The target is a YceI-like domain protein from Flavobacterium. The site in question pairs a loop carrying two phenylalanines with a nearby helix that offers both greasy and charged side chains.

Target sequence: MQTIMKNITYLLLVVISQVSTAQNKMIATSGQIIFEASVPFFEPIKATDSKVMVTYDPKTQMLECVSYIRNFNFELPLMQRQFNENYMESNRYPKAVFKGKIENFVSANADLIPKEYTLTGKMQLHGKSKIISVKAIIQKNANGILLTSHFILDPTDFKIEIPSTIAGKIAKTVTTNLAANLR

Starting binder, 72 residues: SSEELVEAAQAYGELFFEVGKEVARRRRRAEENSDISEDEREYNRLLEEHYRHMGPRLARLLRLVQEAAANQ

Structure prediction before any mutation:
Amino acid sequence: MQTIMKNITYLLLVVISQVSTAQNKMIATSGQIIFEASVPFFEPIKATDSKVMVTYDPKTQMLECVSYIRNFNFELPLMQRQFNENYMESNRYPKAVFKGKIENFVSANADLIPKEYTLTGKMQLHGKSKIISVKAIIQKNANGILLTSHFILDPTDFKIEIPSTIAGKIAKTVTTNLAANLR
Amino acid sequence: SSEELVEAAQAYGELFFEVGKEVARRRRRAEENSDISEDEREYNRLLEEHYRHMGPRLARLLRLVQEAAANQ
């Protein structure tokens, strides 16, 4: 009797332990990217995508961000059209995709205090790819894990050409802010 | 600075004239050609809307330059 009960106890502990170690992918379906390339005194060059798909796999520590170029909203409609047609060629290259690793992050240890991590991976934009390394701030909150990142992109790295015609003066580099609540 | 403001007003004014010339060129093309695509007509509407936005901005920049000169 006692030997059977001891074996049942160990079996229950093993089962509970295996269930507790299962790690599910975490997803945000309404992540946000804001980018800006404004220069002083000219019309703002700023756009927001609020439908960014962000997926984190805790087993591999891999993060994927997918943004559709046509989801970026500009205040000025001509700028939005030129962005899609002249700069990004969004009919041909509809998505911006990042695939990278959150170095040394273990999602089970996410903290209410924001902590900085390095996010290293491949940025695919305008049919070109570049390995980038950026800082990310990760913080646990009531809705899961808040991921934010602020970084610089150089359009020339992706062969994004700015025509000399109608567009206002544009900054040489693009500031980019990502925010996503993964759950 | 006043120098950056004057340079910006000059650069913006040059852009304003170039956009204005393009608006005029596209209007003439549309008047001469009933067969331009709906896509080109939409671009022309957006360009004219943008140009109308530029006018008040240029006027504000010129007022700021005038104010800066008056304070010398």

The binder began as two helices joined by a loop. Its first helix lay against target F41, F42 and E43, while its second touched that same loop and reached target P77, L78 and R81. Every structure and binding outcome here was computed from a model of the interface, and none was measured. Each candidate added mutations to the best binder so far, which I'll call the template.

The first candidate combined L5Y, L46W and H50Q. Binder L5 had rested on target F41, L46 on target P77, L78 and R81, and H50 on target L78. Predicted binding went down sharply. The model could not place the binder reliably, leaving no contacts to interpret, though tryptophan may have been too bulky for the leucine's spot.

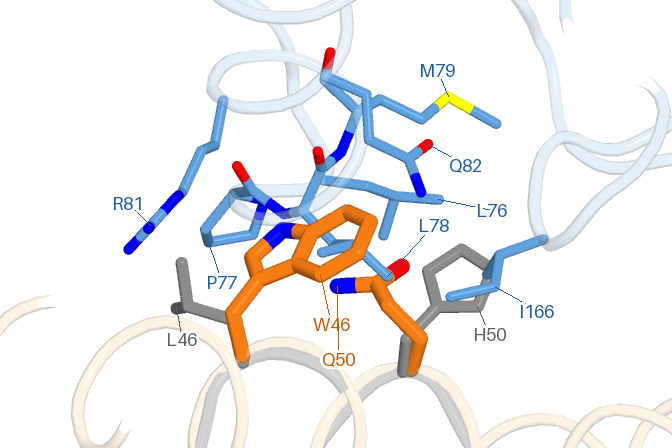
L46W and H50Q overlaid on the template's pose near target P77, L78 and R81, with old side chains gray, new ones orange and target residues blue. In every panel, a dashed line is a polar contact in that particular model; only those that persist from model to model count as bonds in the text.

Next came L46M and L61A, changing the leucine on target P77, L78 and R81 and another on target F41. The computed outcome was a steep decline, with no dependable pose. Methionine is floppier than leucine and alanine much smaller, so either could have loosened the packing.

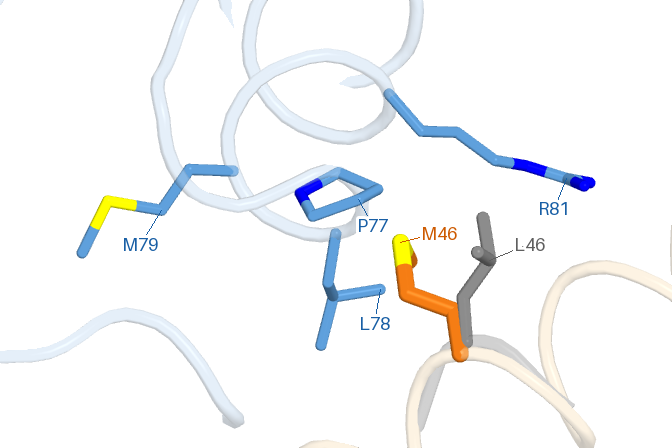
L46M overlaid on the template's pose beside target P77, L78, M79 and R81.

L15T, Y43F and L61G altered residues lying on target F42, on L78 and R81, and on F41, respectively. Against the template, this candidate ranked far lower for predicted binding. Its placement was uncertain. Threonine and glycine both make poorer helices than leucine, so the missing tyrosine hydroxyl need not have been the cause.

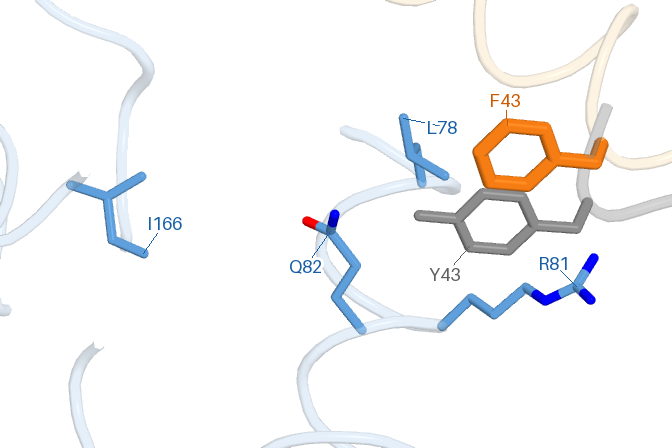
Y43F with target L78, R81 and Q82.

D39S was paired with L58Y. Binder D39 had made a salt bridge and a backbone hydrogen bond with target R81, but also sat near the like-charged target E85. Binder L58 had no lasting target contact. The pair made the binder stickier in the model. S39 kept the backbone bond and replaced the salt bridge with another hydrogen bond to R81, while Y58 stayed off the target. A neutral serine plausibly held the arginine without repelling E85, although an indirect contribution from Y58 was possible. Both mutations entered the template.

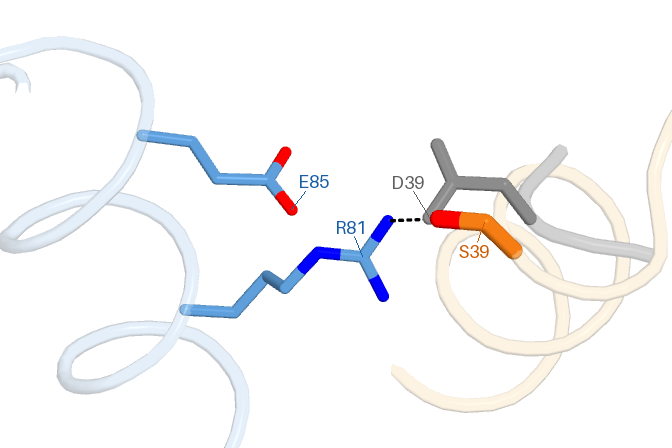
D39S with target R81 and E85.

A8G, H50F and A69L followed. Binder A8 had packed against target F41 and H50 against target L78, with A69 making no regular contact. Predicted binding went up. F50 spread across target E43, L76, L78 and M79, suggesting that a large nonpolar ring suited this mostly greasy patch. Binder E49 and H53 also picked up target P77 and L76, respectively. G8 only grazed target F41, binder L61 lost its packing there, and L69 remained off the target. F50 looked like the main contributor but was not tested alone. All three were carried forward.

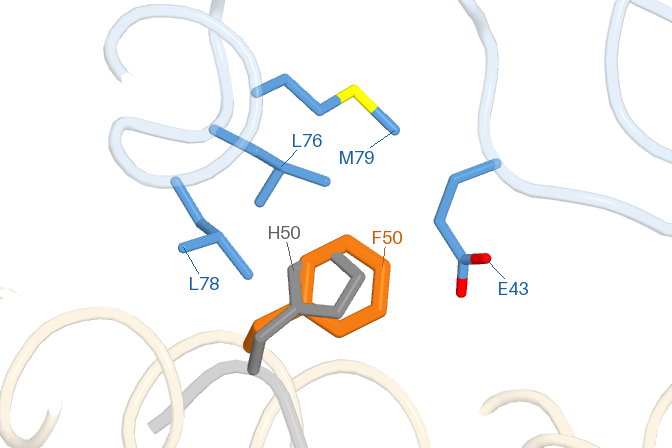
H50F with target E43, L76, L78 and M79.

The next candidate carried L15S and D35G. In the template, L15 touched target F42 and K169, while D35 sat in the binder's loop without a steady partner. The computed result was an improvement. S15 stayed against F42 and hydrogen bonded to K169, so a small hydroxyl may have suited a spot shared by a ring and a lysine. G35 made no target contact but could have relaxed the loop. Both joined the template.

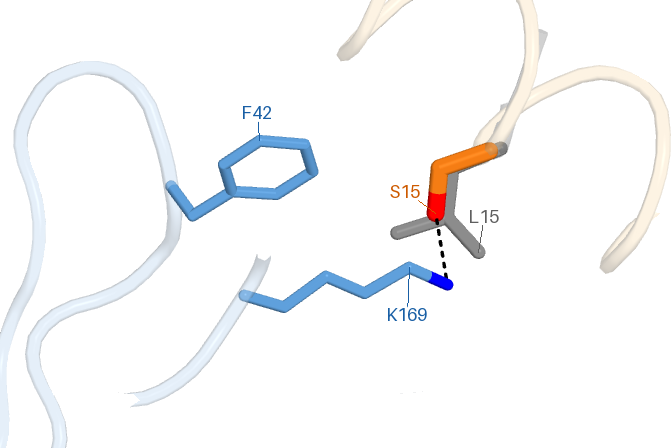
L15S with target F42 and K169.

Y12I and E49P changed a tyrosine that packed on target F42 and E43, hydrogen bonding to the latter, and a glutamate that by now only brushed target P77. The candidate ranked far below the template in the prediction, and no convincing pose emerged. Isoleucine lacks both the ring and the hydroxyl, and proline tends to break a helix, so either was a plausible cause.

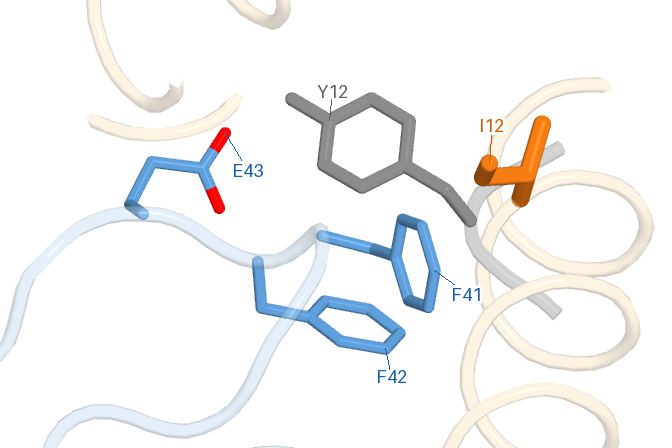
Y12I overlaid on the template's pose near target F41, F42 and E43.

Then came Y43K and L61K. Binder Y43 lay on target L78 and R81 and hydrogen bonded to target Q82, whereas L61 skimmed target F41. The lysines left the binder much less sticky in the model. Neither held a target contact, the binder shifted, and backbone-mediated hydrogen bonds from S39 to target R81 and from R57 to target F41 and F42 disappeared. Losing the ring and putting a positive charge near R81 may both have hurt.

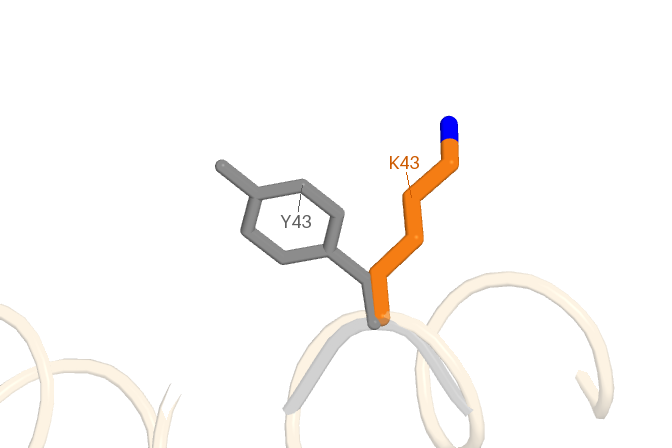
Y43K with the old binder overlaid on the new pose, and no target residue near enough to draw.

E49M and F50M replaced the light touch on target P77 and the ring spanning target E43, L76, L78 and M79. Predicted binding fell a long way. M49 did pack on P77, but M50 reached only L78 and M79. Binder L5, S15 and H53 also lost their packing on target F41, F42 and E43, respectively. A flexible chain apparently could not bridge the target's loop and helix as the ring had.

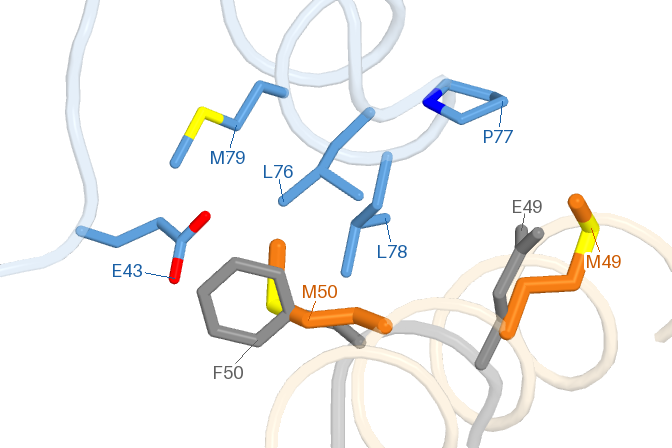
F50M and E49M with target E43, L76, P77, L78 and M79.

G8R, E42S and F50Y went in together. Binder G8 and E42 had made glancing contact with target F41 and R81, respectively, and F50 covered its greasy patch. The computed outcome was a large decline. R8 packed on F41 and S42 still just brushed R81. Y50 hydrogen bonded to target E43 but left M79, while binder H53 lost its own bond to E43 and S15 came off target F42. The new hydroxyl may have displaced an existing partner.

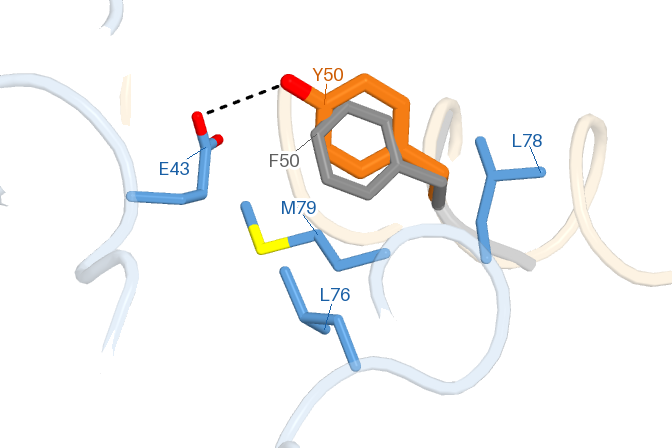
F50Y with target E43, L76, L78 and M79.

S15N and S39D changed the serine on target F42 and K169 and the serine hydrogen bonded to target R81. This candidate ranked far lower for predicted binding and had no trustworthy pose. Aspartate could have restored the repulsion with target E85, but the starting design had docked with it, so the larger asparagine was also a suspect.

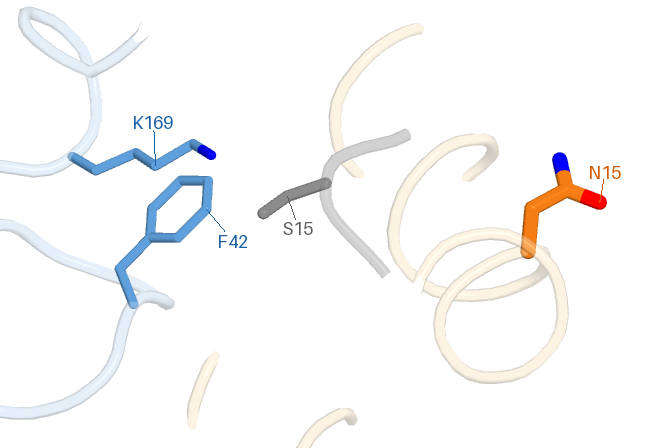
S15N overlaid on the template's pose near target F42 and K169.

G8P and E42Q swapped the binder residues that grazed target F41 and R81. The modelled binder became far less sticky. It moved on the target, and neither new residue kept a contact. Binder S15 lost target F42 and K169, and H53 lost target L76. Proline probably distorted the first helix.

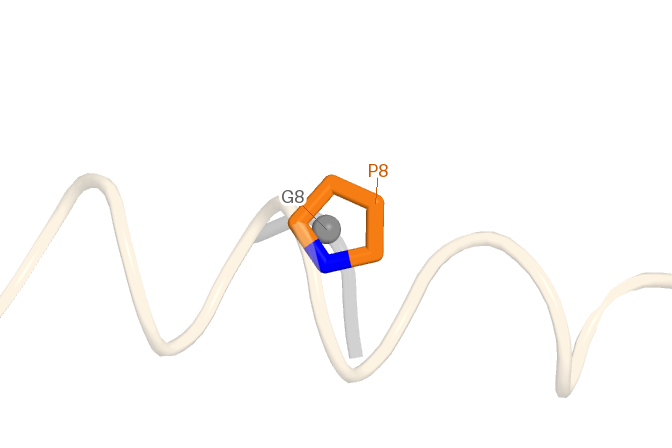
G8P with the old binder overlaid on the new pose, and no target residue near enough to draw.

G8A was combined with H53R. Binder G8 hardly met target F41, while H53 packed on target E43 and L76 and hydrogen bonded to E43. Predicted binding dropped heavily, and the model settled on no clear pose. Alanine had been tolerated in earlier templates, which hinted that a long arginine could not replace the compact histidine, despite a charge complementary to E43.

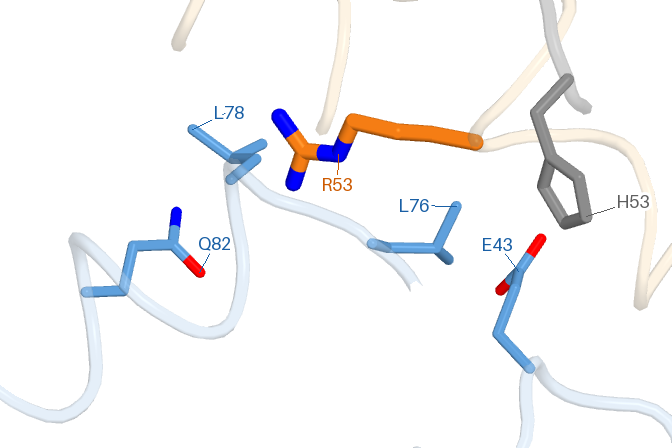
H53R overlaid on the template's pose near target E43, L76, L78 and Q82.

Another candidate paired S15I with F50Y, at the serine on target F42 and K169 and the ring on target E43, L76, L78 and M79. The predicted result was a major decline. I15 packed on F42 but could not hydrogen bond to K169. Y50 again bonded to E43 and gave up M79. That repeat suggested the hydroxyl pulled the ring off its nonpolar seat, although F50Y was never tested alone.

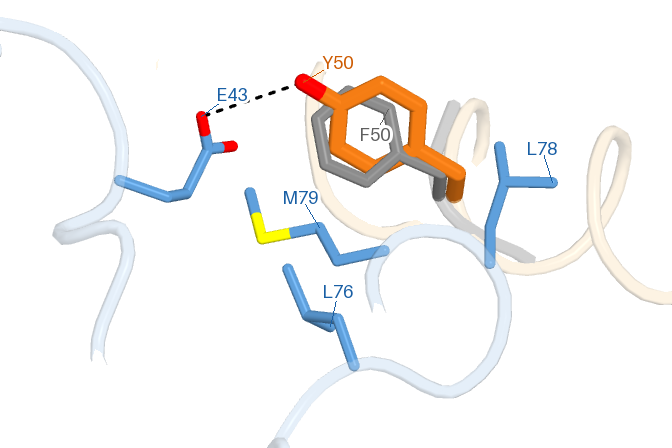
F50Y with target E43, L76, L78 and M79.

Y43E and E49I altered the tyrosine on target L78, R81 and Q82 and the glutamate skimming target P77. The candidate ranked lower than the template for computed binding. The new glutamate touched only R81, and I49 had no steady contact. Binder L47 picked up target L78, but S15 left target F42 and H53 lost its bond to the target's E43. The drop was milder than with the lysine pair, perhaps because an acid suits R81 better, though it could not cover what the ring had.

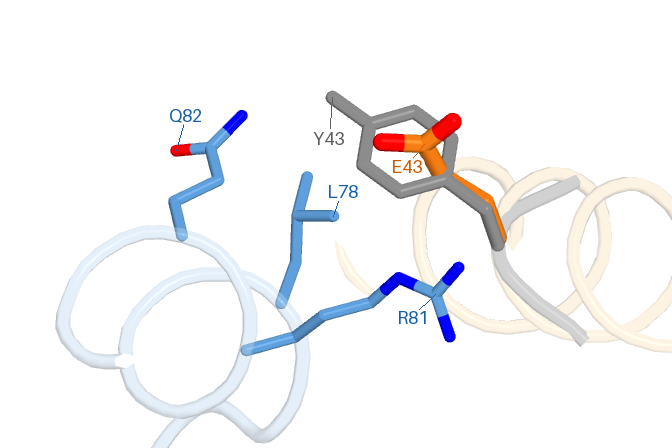
Y43E with target L78, R81 and Q82.

E4Q, L46G and R57Q came next. Binder E4 had brushed target F41, and L46 lay on target P77, L78 and R81. Binder R57 packed on target E43 and hydrogen bonded to the backbone of target F41 and F42. The binder became much less sticky by prediction, with no reliable placement. Glycine removes the leucine's packing altogether, and glutamine lacks arginine's reach and charge, so either could have been responsible.

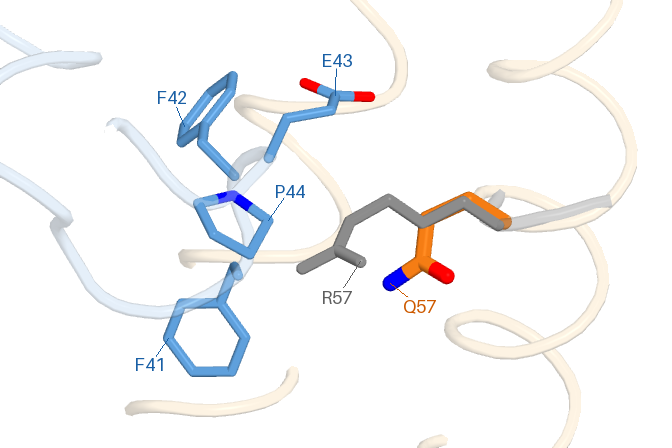
R57Q overlaid on the template's pose near target F41, F42 and E43.

G8Y, S39Q and R57F changed the glycine beside target F41, the serine bonded to target R81 and the arginine holding the target loop's backbone. Predicted binding went far down, again without a credible pose. A phenylalanine side chain cannot donate those hydrogen bonds, and the other two larger residues may have crowded the interface.

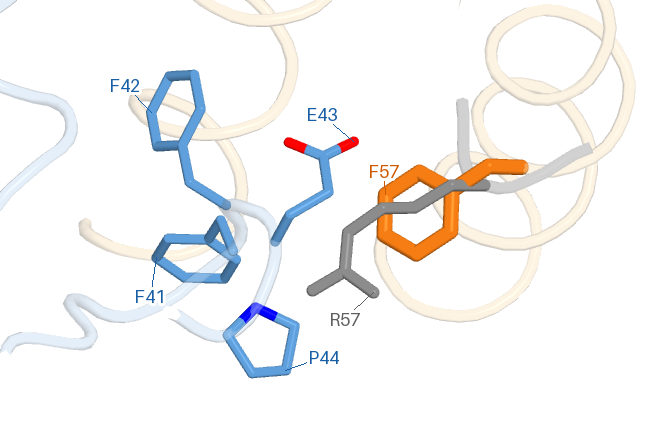
R57F overlaid on the template's pose near target F41, F42 and E43.

The best design overall was the template carrying A8G, L15S, D35G, D39S, H50F, L58Y and A69L. Its predicted binding was far better than that of the start, and its interface was modelled with confidence.

Final binder: SSEELVEGAQAYGESFFEVGKEVARRRRRAEENSGISESEREYNRLLEEFYRHMGPRYARLLRLVQEALANQ

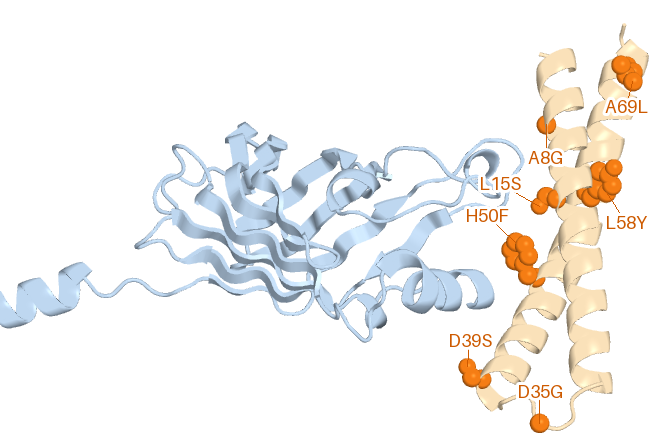
The final complex, with the target pale blue, the binder pale orange and side chains that differ from the start as orange spheres.

Most mutations were tested in groups, so the lessons are inferences. At the target's F41 to E43 loop, the predictions favor nonpolar cover from binder L5, A11 and Y12, hydrogen bonds from Y12 and H53 to the glutamate, and R57 reaching the backbone. Across target L76 to M79, they favor a phenylalanine at binder position 50 and a leucine at 46, with binder Y43 lying on target L78 and R81 and bonding to Q82. At the polar edges they favor small neutral serines, with binder S39 meeting target R81 and S15 meeting target K169.

The predictions argue against prolines within the helices, bulk at binder position 8, charge in place of binder Y43, tyrosine or methionine in place of F50, and replacing L46 or R57. An acid near target E85 also looked unfavorable, even when it made a salt bridge to target R81.